The target is a BON domain-containing protein from Hyphomicrobiales.

Target sequence, possibly a single domain of the protein: MGSYREDVRTQVLNALHWDVAVPRHRVAVEVKDGWVTMSGQVDLPYQRQCAESDVRHVPGVVGVINQIRLPGETAQGASSGI

Starting nanobody binder, numbered sequentially along its chain: QVQLQESGGGLVQAGGSLRLSCAASGSTSGIYNMGWYRQAPGKLRELVAAISIDGRTKYADSVKGRFTISRDNAKNTVYLQMNSLKAEDTAVYYCNAIQLIGGDTYHYWGQGTQVTVSS

Predicted structure:
Amino acid sequence: MGSYREDVRTQVLNALHWDVAVPRHRVAVEVKDGWVTMSGQVDLPYQRQCAESDVRHVPGVVGVINQIRLPGETAQGASSGI
Amino acid sequence: QVQLQESGGGLVQAGGSLRLSCAASGSTSGIYNMGWYRQAPGKLRELVAAISIDGRTKYADSVKGRFTISRDNAKNTVYLQMNSLKAEDTAVYYCNAIQLIGGDTYHYWGQGTQVTVSS
């Protein structure tokens, strides 16, 4: 007996799609062995947290790596020299 | 904890209008999403409309152009204006709120209000 949710990646994408706080088209998702990496950019801090919570609650997700950035953040952050 | 109180459901003729309201009370700080879901007999609960604290909205395709969601953040209240109602809109409508506290999200549901579209 199959379920309508056979693929973790599809369920993750659906969870993000239906959360009105998350600008889905600006968030990319990679899924490997139950680990979900999210990347992209959102405008407000709560949106980043909401996206992580949405994904974490999907059955079959082992863990989440949240690389979504806010405006003004860089991929690695610039170090201040000394 | 958050309590949700729905109002505005009832019986209406096809082509008519209803306005649903849902007020959140209790510890309401951190509510970022509010919205409406519906469930007809024998069907899964489906999203009707949702609105974020910063005004983003989302609608089911079946209600676009007929339903409008709005919120009053000062009152922690969400509204659903339902125009041009059809028999297929008949369902129990549930208010939903999502709260973010300390990096965790909490989901709340109202008891539901029946909307019945006749004729």

All structures and binding outcomes here are a model's predictions, and nothing was measured at the bench.

## Round 1: Tyr32 to Ser

Q: The binder's Tyr32, in CDR1, rests against the target's Ala21, Tyr46 and Cys50. What follows from mutating tyrosine 32 to serine?

A: Predicted affinity is far lower, and the model cannot place the binder with confidence. Serine probably fills too little of the space that the aromatic ring occupied. The starting design remains the running best.

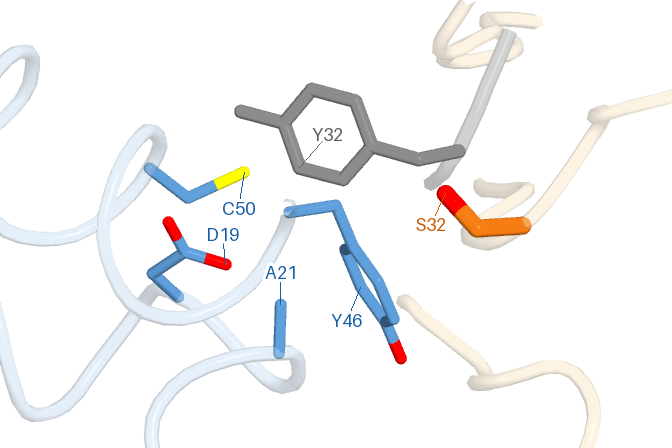
Tyrosine 32 to serine near target Asp19, Ala21, Tyr46 and Cys50, with the old side chain gray, the new one orange and target residues blue, as in all close-ups. The close-ups each come from a single predicted structure, whose polar contacts are dashed; the discussion ignores those that don't recur across predictions.

## Round 2: Arg56 to Ser

Q: In CDR2, the binder's Arg56 touches target Val20 and Ala21 and forms a salt bridge with target Asp43, but also lies near the like charge of target Arg26. How does arginine 56 to serine fare?

A: It comes out far behind in the prediction, with no reliable binding geometry. Arginine's reach and favorable contacts seem to outweigh any repulsion, so it stays.

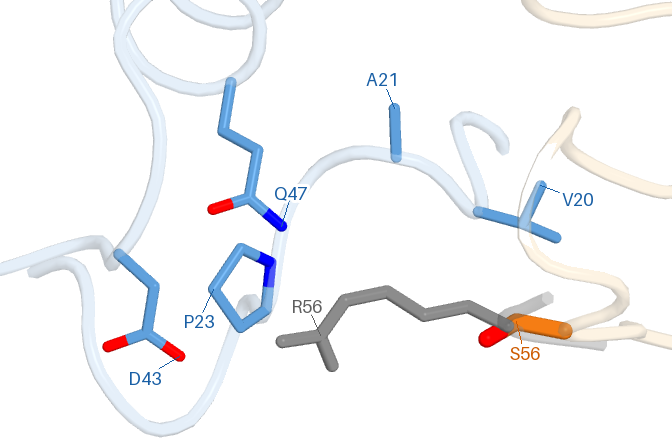
Arginine 56 to serine, with target Val20, Ala21, Pro23, Asp43 and Gln47.

## Round 3: Tyr32 to Val

Q: Valine offers a small, branched, nonpolar side chain. What does tyrosine 32 to valine do at the binder's contact with target Ala21, Tyr46 and Cys50?

A: The mutant is a much poorer predicted binder, and its placement is uncertain. Hydrophobic character alone appears unable to replace the broad ring, and Tyr32 is kept.

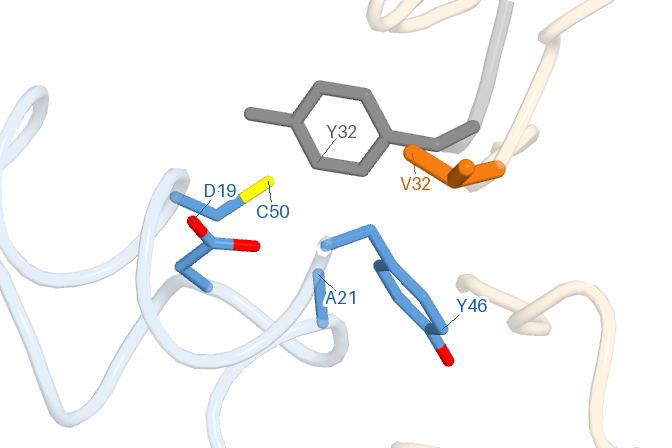
Tyrosine 32 to valine, with target Asp19, Ala21, Tyr46 and Cys50.

## Round 4: Ile53 to Gly

Q: The binder's Ile53, in CDR2, leans on target Tyr46. What is the effect of isoleucine 53 to glycine?

A: The design ranks far worse, and no dependable complex emerges. Glycine removes the nonpolar surface facing the target's ring and may also loosen the loop. Ile53 stays.

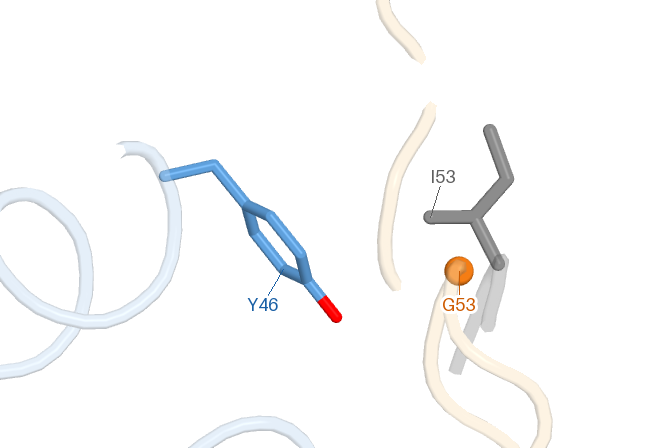
Isoleucine 53 to glycine beside target Tyr46, with the variant overlaid on the earlier design's pose.

## Round 5: Thr105 to Val

Q: In CDR3, the binder's Thr105 touches target Ser53 and hydrogen-bonds to it. How does threonine 105 to valine compare?

A: Predicted affinity is much lower, and the binder's position becomes uncertain. Valine has nearly threonine's shape but a methyl in place of the hydroxyl, which suggests that the hydrogen bond matters. The mutation is dropped.

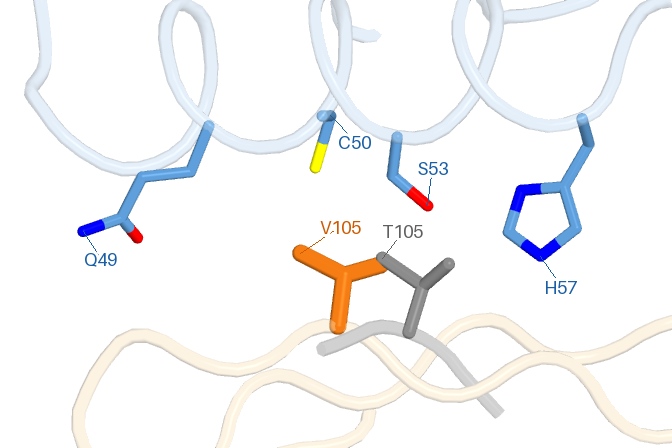
Threonine 105 to valine, with target Gln49, Cys50, Ser53 and His57.

## Round 6: Asp54 to Arg

Q: The binder's Asp54, in CDR2, touches target Leu44 and hydrogen-bonds to target Tyr46. What comes of aspartate 54 to arginine?

A: It ranks far worse, without a trustworthy model of the complex. Arginine is much longer and oppositely charged, and may not fit where a short hydrogen-bond acceptor sat. Asp54 remains.

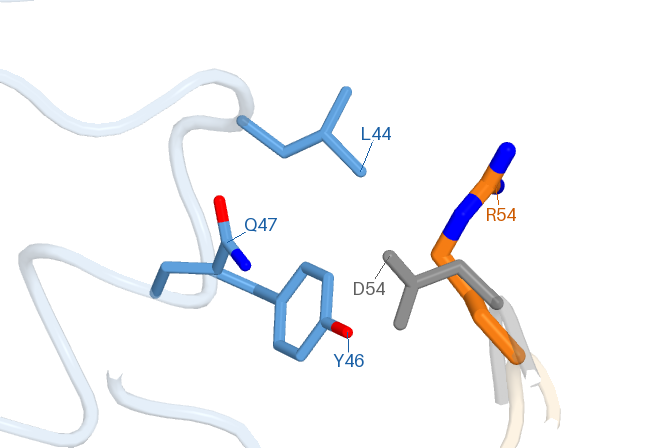
Aspartate 54 to arginine, with target Leu44, Tyr46 and Gln47.

## Round 7: His107 to Lys

Q: The binder's His107, in CDR3, makes no consistent contact with the target. What does histidine 107 to lysine do?

A: It comes out far ahead in the prediction and becomes the running best. Lys107 makes no consistent contact either, so the contacts do not explain the gain. An indirect effect through loop shape or charge is possible.

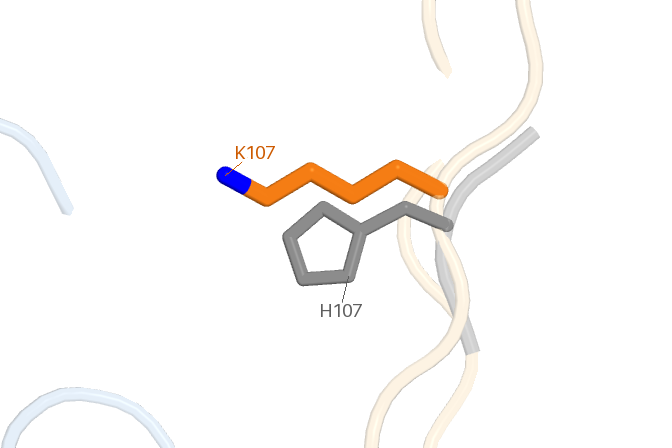
Histidine 107 to lysine, with no target residue near enough to draw.

## Round 8: Lys58 to Leu

Q: In the running best, which now carries Lys107, the CDR2 residue Lys58 hydrogen-bonds to target His17 and touches target Val20. How does lysine 58 to leucine fare?

A: The mutant is a poorer predicted binder. Leu58 touches target Trp18 and Val20 but cannot form the hydrogen bond, and the binder's Arg56 loses contact with target Ala21. The added nonpolar contact apparently does not cover these losses, and Lys58 stays.

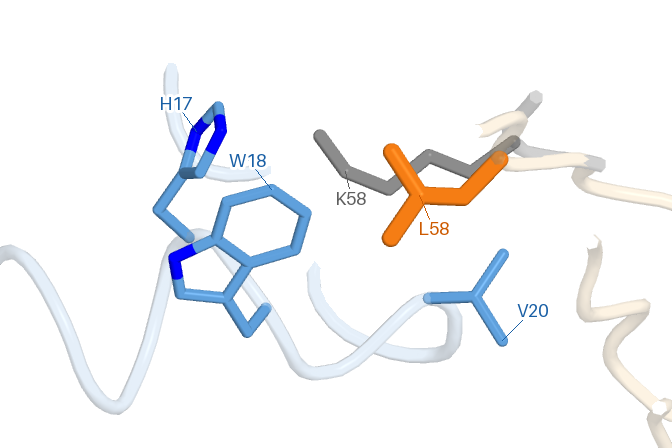
Lysine 58 to leucine, with target His17, Trp18 and Val20.

## Round 9: Asp104 to Thr

Q: The binder's Asp104, in CDR3, has no lasting contact with the target. What is the result of aspartate 104 to threonine?

A: Predicted affinity is far lower, and the model finds no convincing way to seat the binder. No lost contact accounts for this. Aspartate might shape the loop beside Thr105 or contribute through its charge, and it is retained.

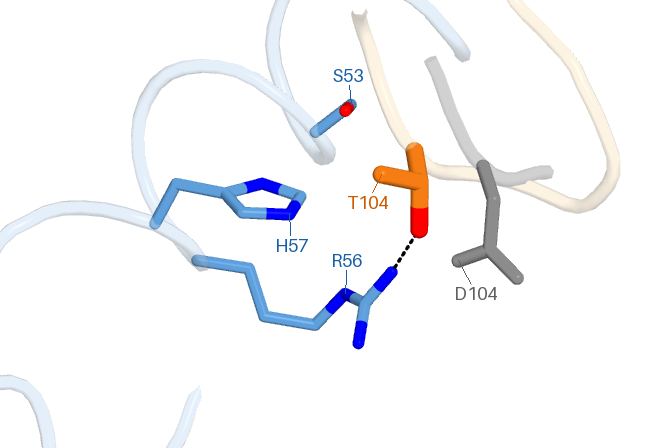
Aspartate 104 to threonine, with the target's Ser53, Arg56 and His57.

## Round 10: Asp54 to Trp

Q: The binder's Asp54 now lies against target Leu44 and Tyr46, still hydrogen-bonding to the tyrosine. What happens with aspartate 54 to tryptophan?

A: This design ranks far worse and cannot be positioned reliably. Together with the arginine result, that suggests there is little room for a large side chain, even beside hydrophobic target residues. The running best is unchanged.

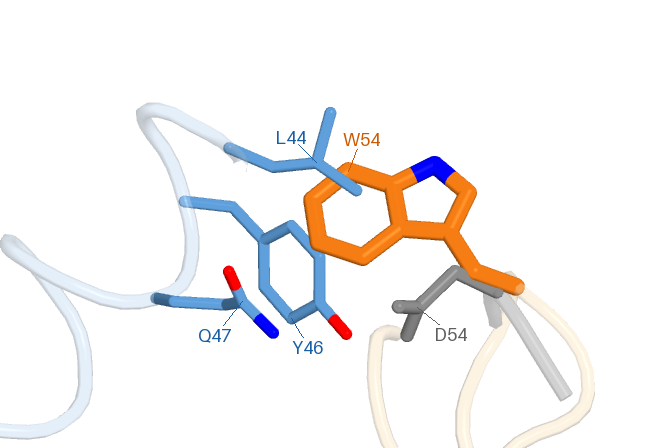
Aspartate 54 to tryptophan near target Leu44, Tyr46 and Gln47, with the variant overlaid on the earlier design's pose.

## Round 11: Tyr32 to Lys

Q: The binder's Tyr32 still meets target Ala21, Tyr46 and Cys50. How does tyrosine 32 to lysine, a long and flexible replacement, compare?

A: It comes out far behind in the prediction, leaving the complex poorly defined. Lysine lacks the flat ring and would bring a charge to a largely nonpolar patch, either of which could be costly. Tyr32 stays.

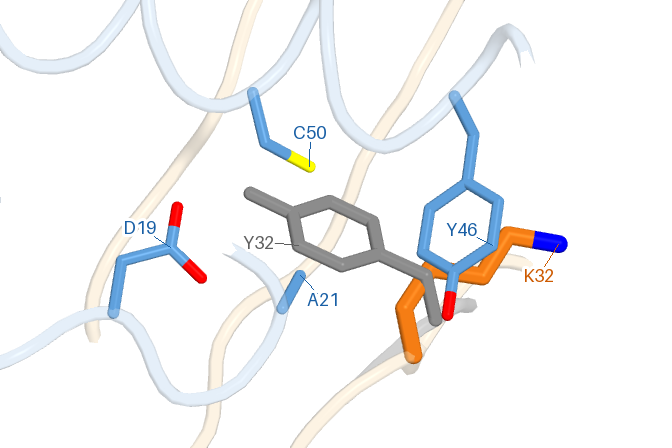
Tyrosine 32 to lysine, with target Asp19, Ala21, Tyr46 and Cys50.

## Round 12: Ile98 to Asn

Q: The binder's Ile98, in CDR3, does not regularly touch the target. What follows from isoleucine 98 to asparagine?

A: The mutant is a better predicted binder and becomes the running best, carrying both Asn98 and Lys107. Asn98 has no regular target contact either, but the binder's Thr105 now also reaches target Cys50. A shift in how CDR3 sits may be responsible.

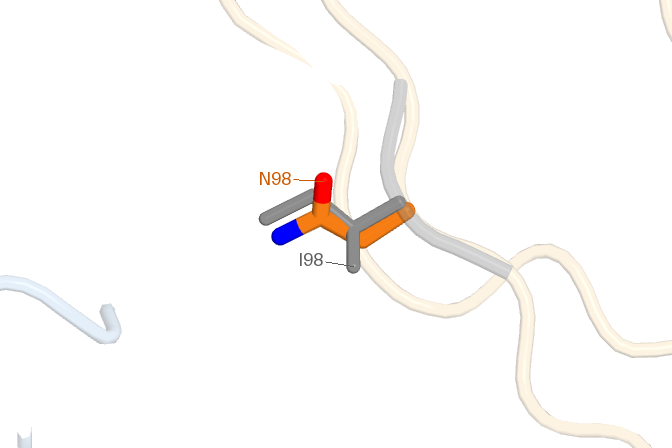
Isoleucine 98 to asparagine, with no target residue within drawing range.

## Round 13: Thr105 to Pro

Q: The binder's Thr105 now touches target Cys50 and Ser53 and hydrogen-bonds to the serine. What does threonine 105 to proline do?

A: Predicted affinity is far lower. Pro105 touches target His57 instead, while the binder's Leu100 picks up target Cys50. Like valine, proline has no hydroxyl for target Ser53, a likely shared cause, and its ring also constrains the backbone. Thr105 is kept.

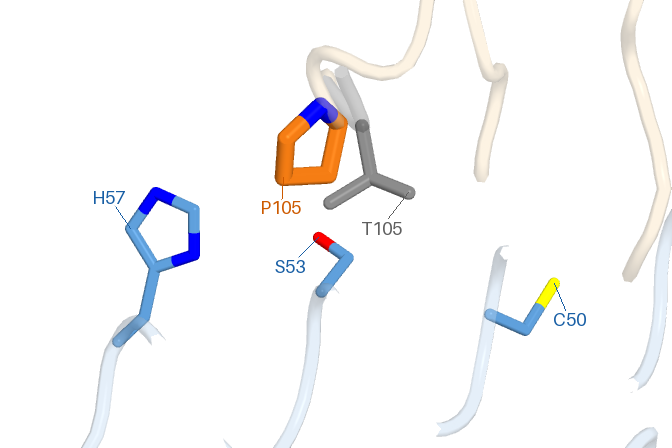
Threonine 105 to proline, with target Cys50, Ser53 and His57.

## Round 14: Ser52 to Pro

Q: The binder's Ser52, in CDR2, sits against target Ala21. How does serine 52 to proline fare?

A: It ranks far worse, and the binding arrangement is unclear. Proline removes both the hydroxyl and the backbone NH, and may distort the loop that presents binder residues Ile53, Asp54 and Arg56. Ser52 remains.

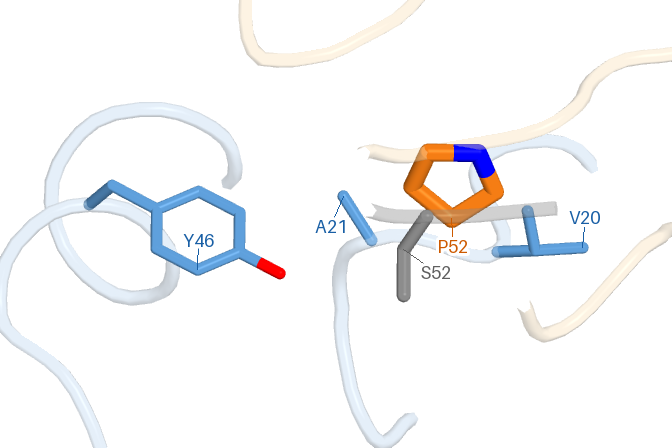
Serine 52 to proline, with target Val20, Ala21 and Tyr46.

## Round 15: Ile53 to Leu

Q: The binder's Ile53 still contacts target Tyr46. What is the effect of isoleucine 53 to leucine, which moves the side chain's branch point?

A: Predicted affinity is about the same. Leu53 keeps the contact with target Tyr46. Nearby, the binder's Ser52 gains target Val20, and its Asp54 no longer lies against Tyr46. Set beside glycine, this suggests that nonpolar bulk matters more than exact shape. The running best keeps Ile53.

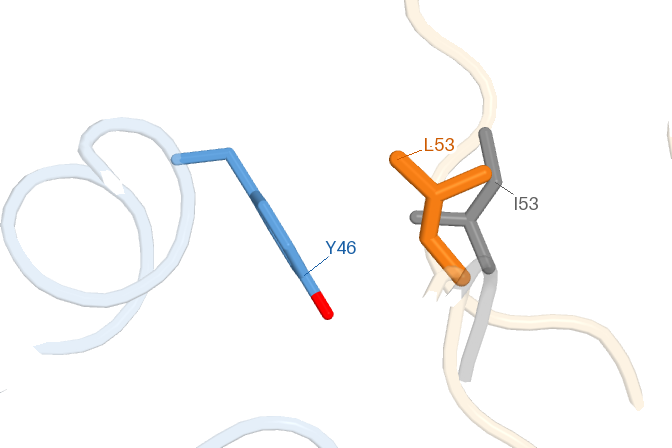
Isoleucine 53 to leucine, with target Tyr46.

## Round 16: Tyr32 to Thr

Q: Threonine is branched and carries a hydroxyl. What does tyrosine 32 to threonine do where the binder's ring meets target Ala21, Tyr46 and Cys50?

A: The design comes out behind in the prediction. Thr32 holds target Tyr46 and Cys50 but loses Ala21. The binder's Ser52 gains target Val20, while its Thr105 stops nestling against target Cys50 and Ser53 and adds a backbone hydrogen bond with that serine.

Like the other replacements, threonine probably cannot cover the patch as the ring does. Its deficit is milder than that of serine or valine, but those were tested in the starting design, so the comparison is loose. Tyr32 stays.

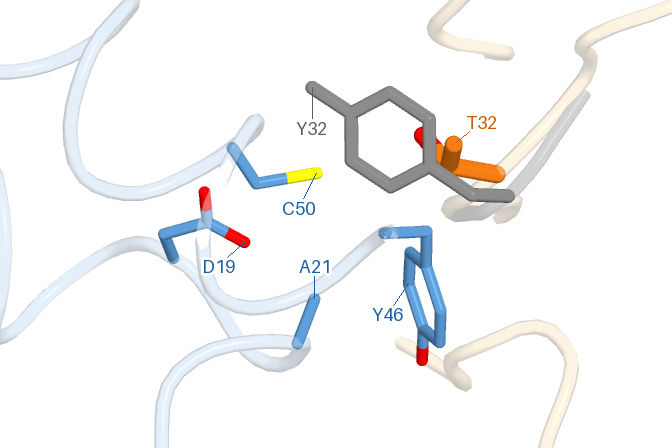
Tyrosine 32 to threonine, with target Asp19, Ala21, Tyr46 and Cys50.

## Round 17: Asp54 to Ser

Q: The binder's Asp54 touches target Leu44 and Tyr46 and hydrogen-bonds to the latter. How does aspartate 54 to serine compare?

A: The two come out roughly level in the prediction. Ser54 loses target Leu44 but still touches and hydrogen-bonds to target Tyr46, and the binder's Ser52 gains a hydrogen bond to that same tyrosine. Given the arginine and tryptophan results, small size and hydrogen bonding seem more important here than negative charge. The running best retains Asp54.

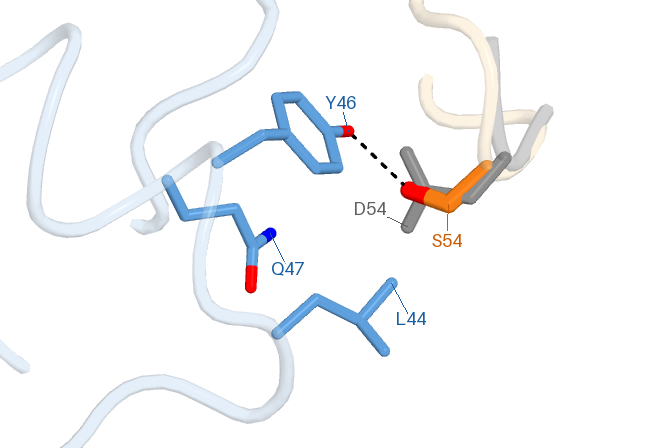
Aspartate 54 to serine, with target Leu44, Tyr46 and Gln47.

## Round 18: Asn33 to Asp

Q: In CDR1, the binder's Asn33 hydrogen-bonds to target Asp19 and touches target Val20. What comes of asparagine 33 to aspartate?

A: The mutant is a far poorer predicted binder, with no well-supported placement. Aspartate keeps the shape but trades a hydrogen-bond donor for a negative charge, which probably repels target Asp19. Asn33 is kept.

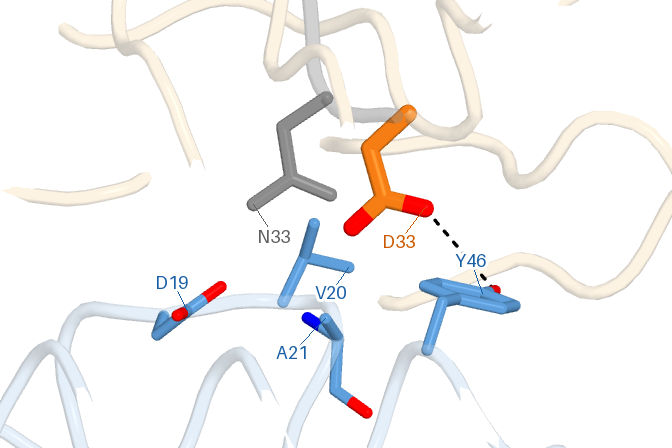
Asparagine 33 to aspartate, with target Asp19, Val20, Ala21 and Tyr46.

## The final design

The best design overall carries histidine 107 to lysine and isoleucine 98 to asparagine. It ranks far better than the start, and its interface is predicted with confidence.

Final sequence: QVQLQESGGGLVQAGGSLRLSCAASGSTSGIYNMGWYRQAPGKLRELVAAISIDGRTKYADSVKGRFTISRDNAKNTVYLQMNSLKAEDTAVYYCNANQLIGGDTYKYWGQGTQVTVSS

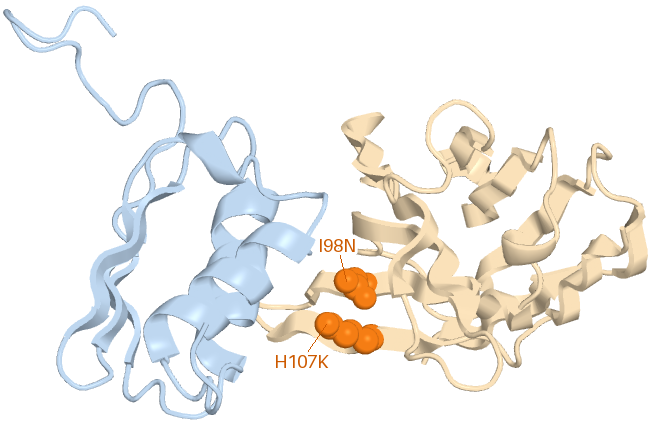
The whole final complex, with the target pale blue, the binder pale orange and the side chains that differ from the start as orange spheres.

## What this target wants

Around target Ala21, Tyr46 and Cys50, the predictions favor tyrosine at binder position 32, though no other aromatic residue was tried. Target Tyr46 also appears to want a bulky aliphatic neighbor at binder position 53, isoleucine or leucine, and a small hydrogen-bonding one at 54, aspartate or serine. The binder's Asn33 suits target Asp19, and its Thr105 supplies a hydroxyl for target Ser53.

Along the target's Val20 loop, the predictions favor keeping the binder's Ser52, Arg56 and Lys58. In the final model, Ser52 touches target Ala21, Arg56 hydrogen-bonds to the backbone of target Val20 and touches Ala21 and Pro23, and Lys58 touches Val20. The binder's Leu47, Ala50 and Leu100 complete the interface but were never varied. Within CDR3, Asn98, Asp104 and Lys107 are favored despite lacking consistent target contacts.

In the binder, the predictions argue against small or charged replacements at 32, a negative charge at 33, glycine at 53, large side chains at 54, serine at 56, leucine at 58, threonine at 104, proline at 52 or 105, and losing the hydroxyl at 105.